Nanobody substitutions against a DUF2605 protein

The target is a DUF2605 domain-containing protein from Cyanobacteriota.

Target sequence: MPPDHPDNEADTQATLLAQVLSPLLDDFQYWFQRSLTLLEAGPLQGTSAEDQAKLLTRVQQAMAETQTAASLLAVTDGQVGVDPAQVMHWHALVAECWVVARRHRSLSS

Starting nanobody, numbered sequentially along its chain: QLQLVESGGGLVQAGGSMRLSCAASRNIRHFDVGWHRQAPGKQRELVAKIVMGLTYYADSVKGRFTISRDNTKNTVYLQMNSLKVEDTAVYYCAALDPFDDDLYWGQGTQVTVSS

Co-folded model of the target and the binder:
Amino acid sequence: MPPDHPDNEADTQATLLAQVLSPLLDDFQYWFQRSLTLLEAGPLQGTSAEDQAKLLTRVQQAMAETQTAASLLAVTDGQVGVDPAQVMHWHALVAECWVVARRHRSLSS
Amino acid sequence: QLQLVESGGGLVQAGGSMRLSCAASRNIRHFDVGWHRQAPGKQRELVAKIVMGLTYYADSVKGRFTISRDNTKNTVYLQMNSLKVEDTAVYYCAALDPFDDDLYWGQGTQVTVSS
């Protein structure tokens, strides 16, 4: 029976990490999925075919990474976290995808 | 088809506090959200925003204002402390879908800070 009041600092830290990380990983997966849908739908205005293919590969890898991180977080009840540097890398990639998406839309209208 | 409605403005003494609310007509979890303000005769300026969970503030309000959101209520807040006369403005809520660049504005709420 798990305790109602965590008396162990490690258990409290794992619970807090899961409460913060799980929604963050969901949001990354949401944005990477929207990005994959865009990148796979056809050539983008304002981005070379080469750069589009490289970005697609990077987003595919990031989607797999976030899915793996979410699975590990879930099966370990928050005992396995994510390196903050990895989180910052995913944030930067999402921002890059937003720039590419907005450029495409502005040039297509 | 996103409507934003601000509330919570009014008259307050310098040094006082006020909390603004912005109710969205639907789920805005994945929108960038923010507050802007426009004083009489001036351009509308960014006050605070939330982008991918990160908060950003204009230099003039750092340490005094706090933006937050409650996605279960589709609501964005601006807590304003240590108010100054120069904070007097109409405050507008904004929401942006960063993929589509669709920017939505509320109608604004007046904040007046008296000395």

Every structure and binding outcome here comes from computation rather than experiment.

1. In the binder's CDR3, Phe99 rests against target Trp31, Arg34, Ser35, Leu38, Trp98 and Ala101. What does F99W do to complex formation? Result: It is predicted to be favoured, and this variant becomes the incumbent. Trp99 trades target Trp98 for packing and a backbone hydrogen bond with Arg105, while binder Leu54 gains contact with target His91. The larger ring probably fills this helical patch better, outweighing the loss of salt bridges from binder Asp97 and Asp100 to target Arg34.

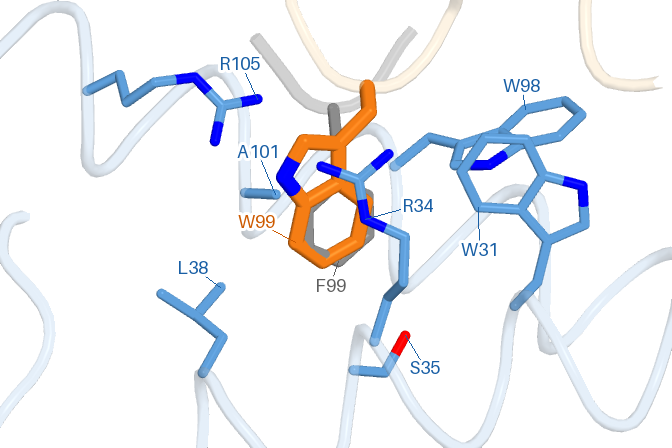
F99W, with the old side chain gray, the new one orange, and target residues including Trp31, Leu38 and Arg105 blue. Here and below, any dashes link polar atoms that lie close in one sampled model; the description keeps to bonds found in a majority of the models.

2. Binder His30, in CDR1, hydrogen-bonds to target Asp27 and touches Tyr30 and Trp31, while binder Trp99 fills the patch around target Leu38. How should H30I with W99D rank against the incumbent? Result: Far below it in predicted binding. No reliable bound arrangement emerges, so there are no new contacts to read. Replacing a large ring with a small charged group in a partly hydrophobic site is a plausible cause, though Ile30 may contribute.

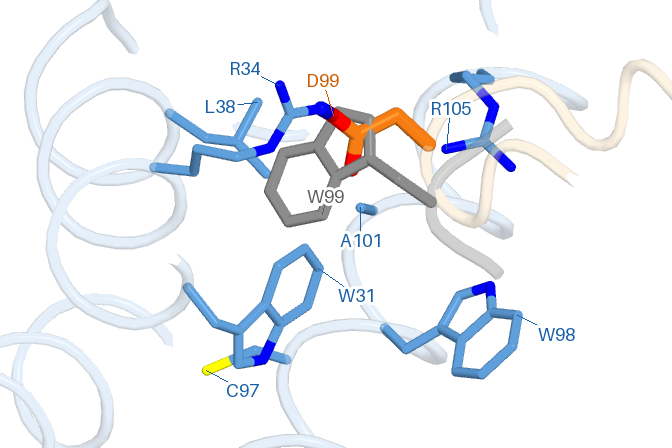
W99D among target residues including Trp31, Arg34, Leu38 and Trp98.

3. Binder Leu54, in CDR2, touches target His91, and binder Asp100 forms a salt bridge with target Arg105. Does L54N with D100Q improve binding? Result: No; predicted binding is about the same, and the incumbent stays. Asn54 keeps the His91 contact and adds a hydrogen bond, while Gln100 only grazes target Arg34 and Arg105. The gain and loss may cancel, or both may matter little.

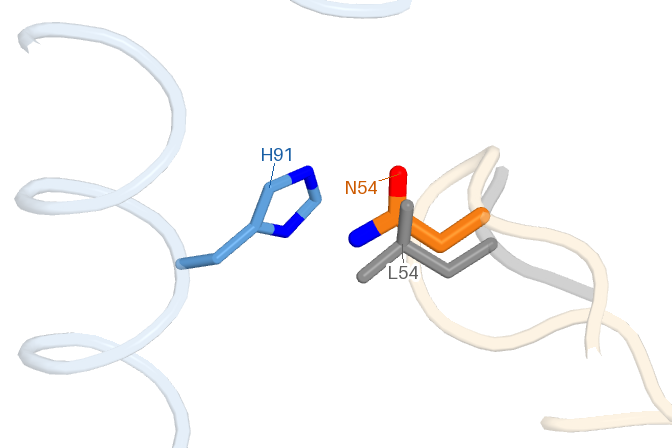
L54N beside target His91.

4. Binder Met52, in CDR2, lies against target Asp27, Phe28, Trp31, His91 and Trp98, and binder Asp101 touches target Arg102. Does M52V with D101G gain or lose affinity? Result: It gains predicted affinity, and both substitutions carry forward. Val52 keeps target Phe28, His91 and Trp98 and adds a backbone hydrogen bond to His91, while Gly101 hardly reaches Arg102. The new bond or a more flexible CDR3 could explain the gain.

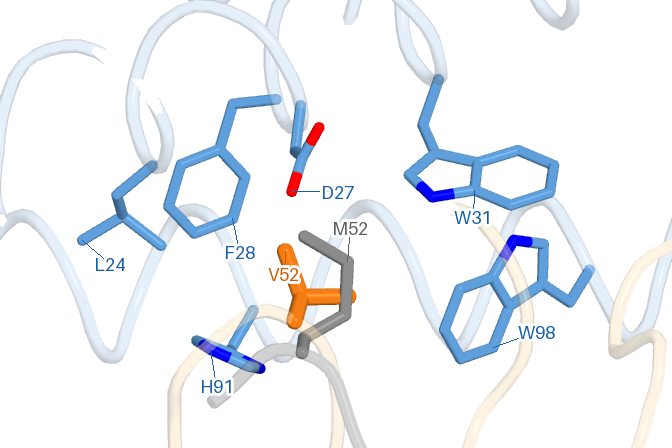
M52V among target residues including Phe28, His91 and Trp98.

5. Binder Val52 sits against target Phe28, His91 and Trp98; in CDR3, Leu96 has no lasting contact and Asp100 pairs with target Arg105. How do V52L, L96Y and D100T together affect complex formation? Result: It is predicted to be favoured, and all three join the incumbent. Leu52 additionally reaches target Val94, Tyr96 brushes target Arg102, and Thr100 replaces the salt bridge with packing against Arg105. Fuller hydrophobic packing by leucine is a reasonable explanation, but no substitution is isolated.

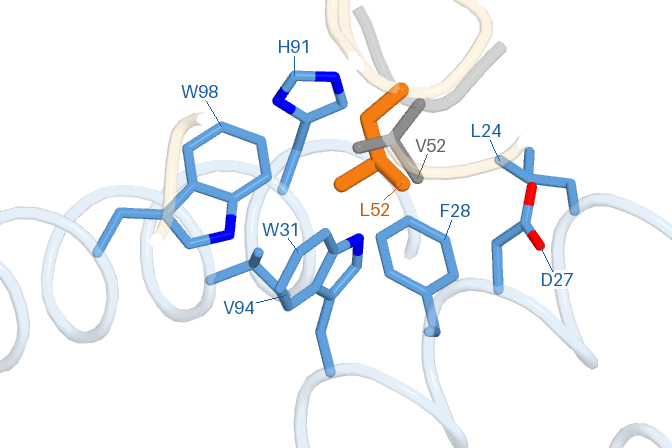
V52L among target residues including Phe28, His91, Val94 and Trp98.

6. Binder Phe31, in CDR1, makes no persistent contact with the target. Where does F31D rank against the incumbent? Result: About level in predicted binding, so it is not kept. Asp31 also stays out of contact, which probably explains why so different a side chain is tolerated.

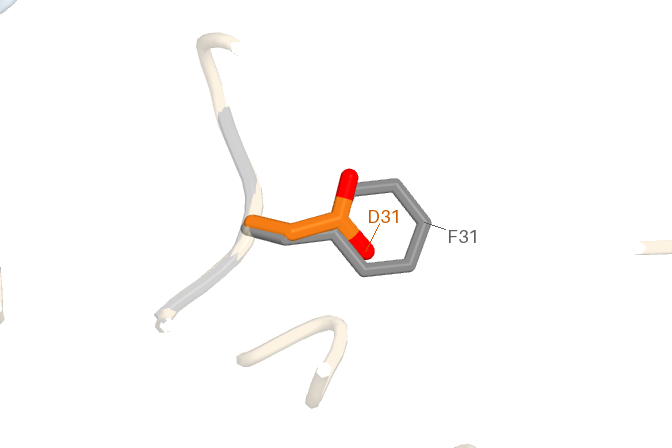
F31D, with no target residue near enough to be drawn.

7. Binder Leu52 contacts target Phe28, His91, Val94 and Trp98; Tyr96 grazes target Arg102; and Trp99 covers target Trp31, Arg34, Ser35, Leu38 and Ala101. Do L52V, Y96D and W99F improve binding? Result: No, they bring a large predicted regression and are dropped. Val52 loses His91 and Val94, Asp96 has no stable partner, and Phe99 keeps the same neighbours with a smaller ring. Reduced packing may be the cost, and new salt bridges from binder Asp97 and Asp102 to target Arg34 and Arg105 do not repay it.

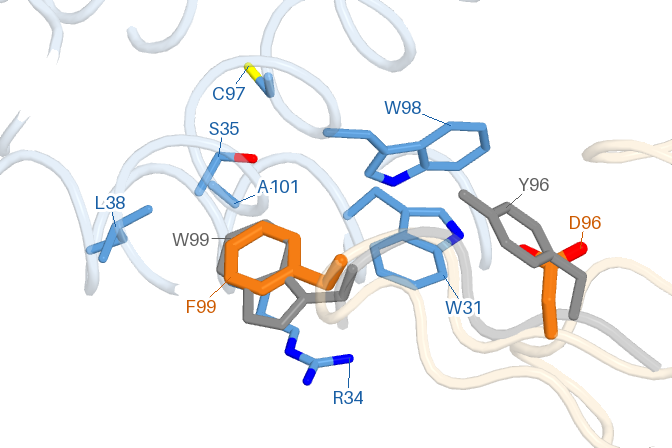
W99F and Y96D, with target residues including Trp31, Arg34 and Leu38.

8. Binder Leu52 occupies the patch around target Phe28 and Val94, Leu54 touches target Met88 and His91, and Thr100 meets target Arg105. Is affinity gained or lost with L52W, L54T and T100E? Result: Predicted affinity falls sharply, and the incumbent stands. Trp52 additionally reaches target Leu24 and Trp31, and Glu100 forms a salt bridge with Arg105, but Thr54 disengages and binder Val51 loses target Trp98. The bulky ring may displace its CDR2 neighbours, or the loss of Leu54 may itself be costly.

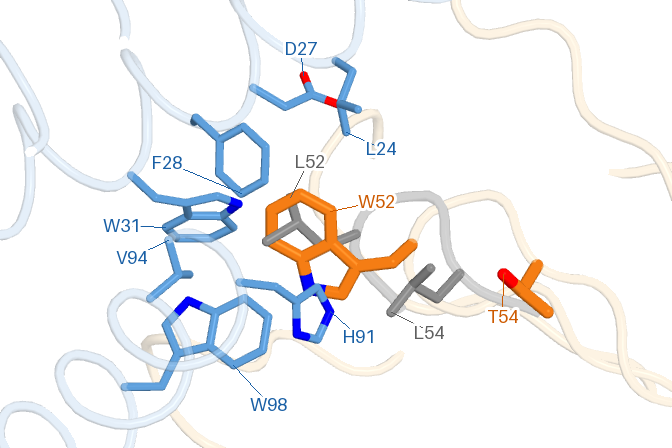
L52W and L54T, with target residues including Leu24, Phe28, His91 and Trp98.

9. In CDR3, binder Pro98 lies against target Trp31 and Trp98 and makes a backbone hydrogen bond to Arg102, which binder Gly101 only skims. What do P98V and G101E do to complex formation? Result: It is predicted to be strongly disfavoured, so neither is kept. Val98 preserves proline's contacts and Glu101 leans on Arg102. Binder Trp99 changes some partners, while Leu54 and Thr100 lose target Met88 and Arg105, respectively. These shifts do not clearly explain so large a drop; proline and glycine may support the loop's shape.

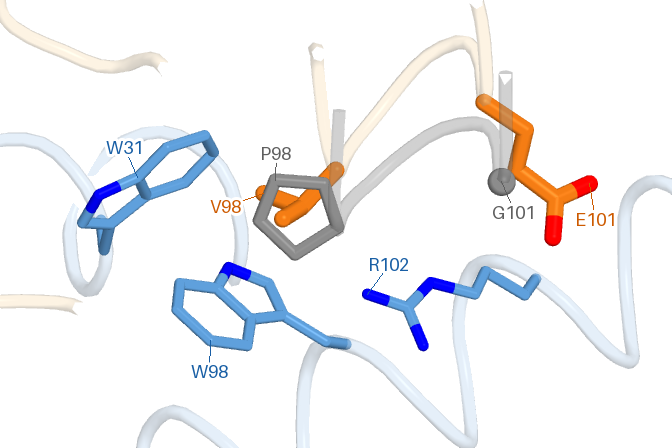
P98V and G101E beside target Trp31, Trp98 and Arg102.

10. Binder Tyr96 brushes target Arg102, Trp99 fills the patch around target Leu38, and Thr100 touches target Arg105. How does restoring the starting residues with Y96L, W99F and T100D rank? Result: Below the incumbent in predicted binding, so the reversal is discarded. Leu96 is out of contact, Phe99 keeps tryptophan's partners, and Asp100 adds a backbone hydrogen bond to Arg105. The smaller ring is a likely contributor, given step 1, though the other substitutions may matter too.

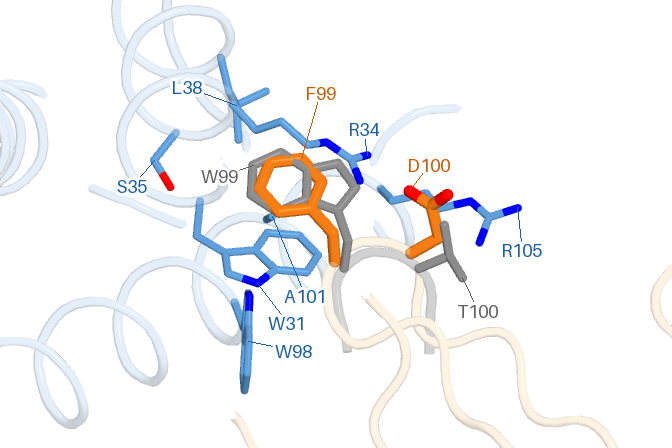
W99F and T100D, with target residues including Trp31, Leu38 and Arg105.

11. Binder Val51, in CDR2, touches target Trp98 and makes a backbone hydrogen bond to His91. Is V51F an improvement? Result: No; modelled binding is neither clearly better nor worse, and valine stays. Phe51 contacts target Trp31 and Trp98 but gives up the hydrogen bond. Binder Leu52 trades target Val94 for Leu24 and Asp27, while binder His30 and Leu54 also lose interactions. The added aromatic packing seems to be offset by these rearrangements.

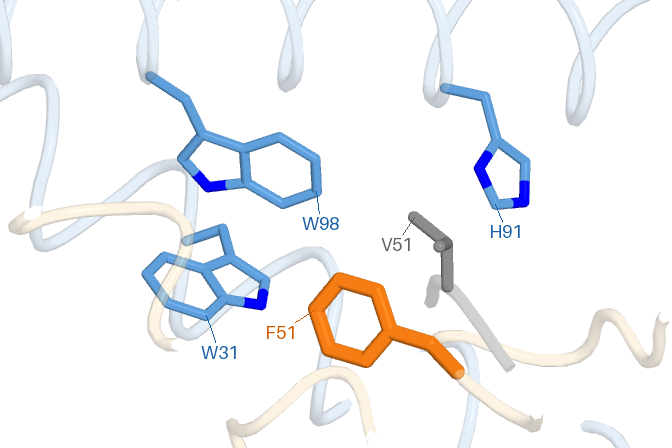
V51F beside target Trp31, His91 and Trp98.

12. Binder Tyr96 lies just within reach of target Arg102, and Trp99 spans the site between target Trp31 and Ala101. Does Y96E with W99F gain or lose affinity? Result: It loses predicted affinity and is set aside. Glu96 finds no lasting partner, and Phe99 retains the same neighbours. The salt bridges of step 7 reappear without rescuing the design, which suggests that aromatic bulk matters more here than those charge pairs.

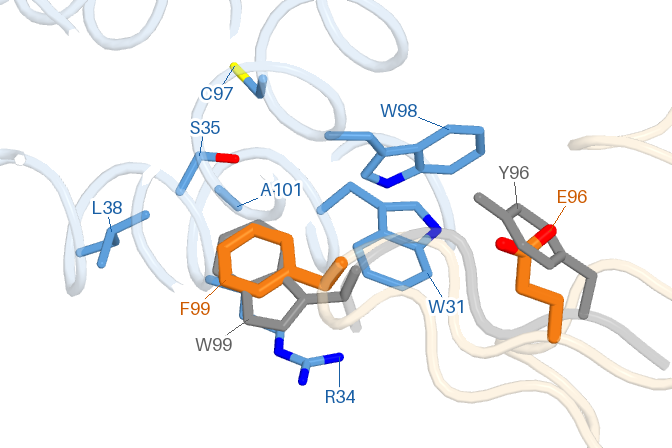
W99F and Y96E, with target residues including Trp31, Arg34 and Ala101.

13. Binder Leu52 nestles among target Phe28, His91, Val94 and Trp98, Gly53 grazes target Leu24, and Thr100 touches target Arg105. How do L52T, G53A and T100Y affect complex formation? Result: It is predicted to be strongly disfavoured, leaving the incumbent in place. Thr52 hydrogen-bonds to His91 but loses Phe28 and Val94; Ala53 settles against Leu24, and Tyr100 against Arg105. A small polar residue probably underfills leucine's site, although removing glycine could also strain CDR2.

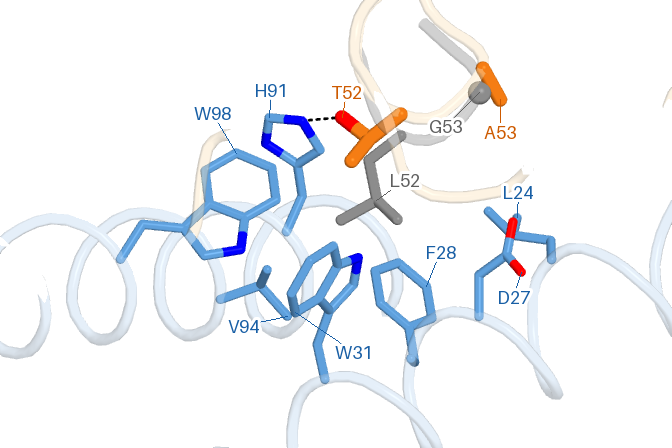
L52T and G53A, with target residues including Leu24, Phe28, His91 and Val94.

14. Binder Arg29, in CDR1, forms a salt bridge with target Asp27 and a hydrogen bond to the Pro23 backbone, while binder Leu52 fills the patch around target Phe28. Where does R29N with L52N rank? Result: Far below the incumbent in predicted binding, so both are dropped. Asn29 loses its hold, Asn52 retains only target His91, and binder Val51 and Leu54 lose their packing. Both the missing charge pair and the weakened hydrophobic patch could contribute.

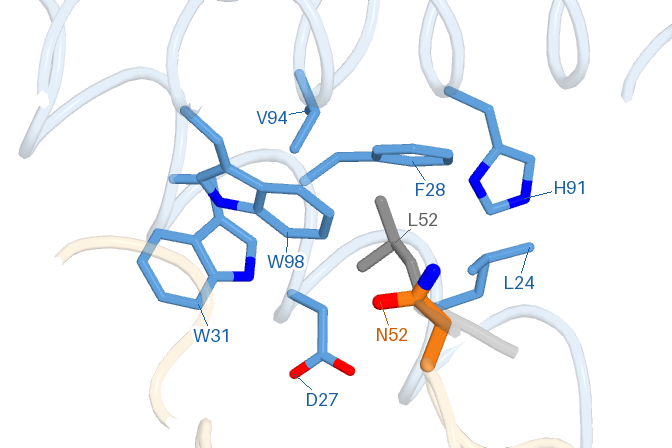
L52N among target residues including Phe28, His91 and Trp98.

15. Binder His30 hydrogen-bonds to target Asp27, Leu52 reaches target Val94 and the aromatic rings nearby, and Thr100 touches target Arg105. Do H30R, L52M and T100D improve binding? Result: No, a regression is predicted, and none carries forward. Arg30 forms a salt bridge with Asp27, Met52 trades Val94 for target Asp27 and Trp31, and Asp100 adds a backbone hydrogen bond to Arg105. Methionine may fit less snugly than leucine, but the contacts do not settle the cause.

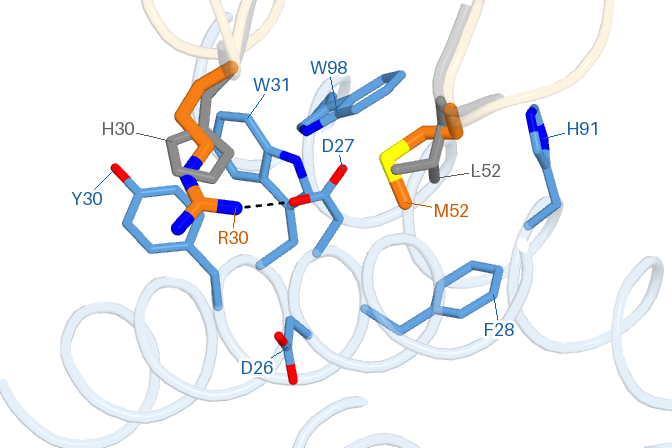
L52M and H30R, with target residues including Asp27, Phe28, Tyr30 and Trp31.

16. Binder His30 rests on target Tyr30 and Trp31 while hydrogen-bonding to Asp27. Does H30F gain or lose affinity? Result: Neither; predicted affinity is essentially unchanged, and histidine stays. Phe30 lies against all three target residues without the hydrogen bond, suggesting that ring packing can stand in for it.

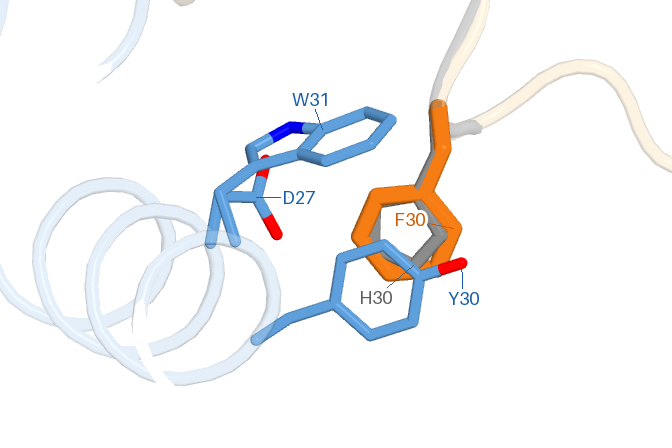
H30F beside target Asp27, Tyr30 and Trp31.

The best design overall is the incumbent from step 5, which differs from the start by M52L, L96Y, F99W, D100T and D101G. Its interface is modelled with confidence, and its predicted binding is far better than that of the starting nanobody.

Final sequence: QLQLVESGGGLVQAGGSMRLSCAASRNIRHFDVGWHRQAPGKQRELVAKIVLGLTYYADSVKGRFTISRDNTKNTVYLQMNSLKVEDTAVYYCAAYDPWTGDLYWGQGTQVTVSS

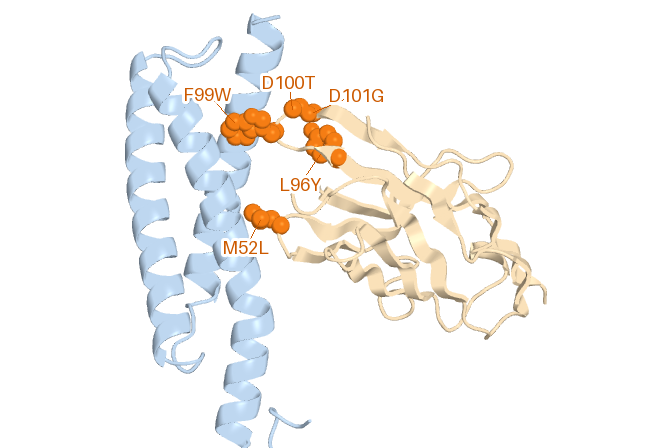
The final complex, with the target pale blue, the binder pale orange, and side chains that differ from the start as orange spheres.

The predictions favour a binder that covers two largely hydrophobic patches on the target's helices. In CDR3, they favour tryptophan at position 99 against target Trp31, Arg34, Ser35, Leu38 and Ala101, the only gain traced to a single substitution. In CDR2, they favour a medium-sized hydrophobic residue at 52, with leucine reaching target Phe28, His91, Val94 and Trp98, flanked by binder Val51 and Leu54.

Around these patches, the favoured design keeps Pro98 and Gly101, Thr100 against target Arg105, Arg29 paired with target Asp27, and a ring at position 30. Binder positions 31 and 51 each tolerate the alternative tried, and the separate value of Tyr96 is unknown.

The predictions count against variants with a smaller or charged residue at 99, a polar or very bulky residue at 52, or Pro98 and Gly101 replaced together, although most of this evidence comes from combined substitutions. They also argue against giving up hydrophobic fit for extra salt bridges to the target's arginines.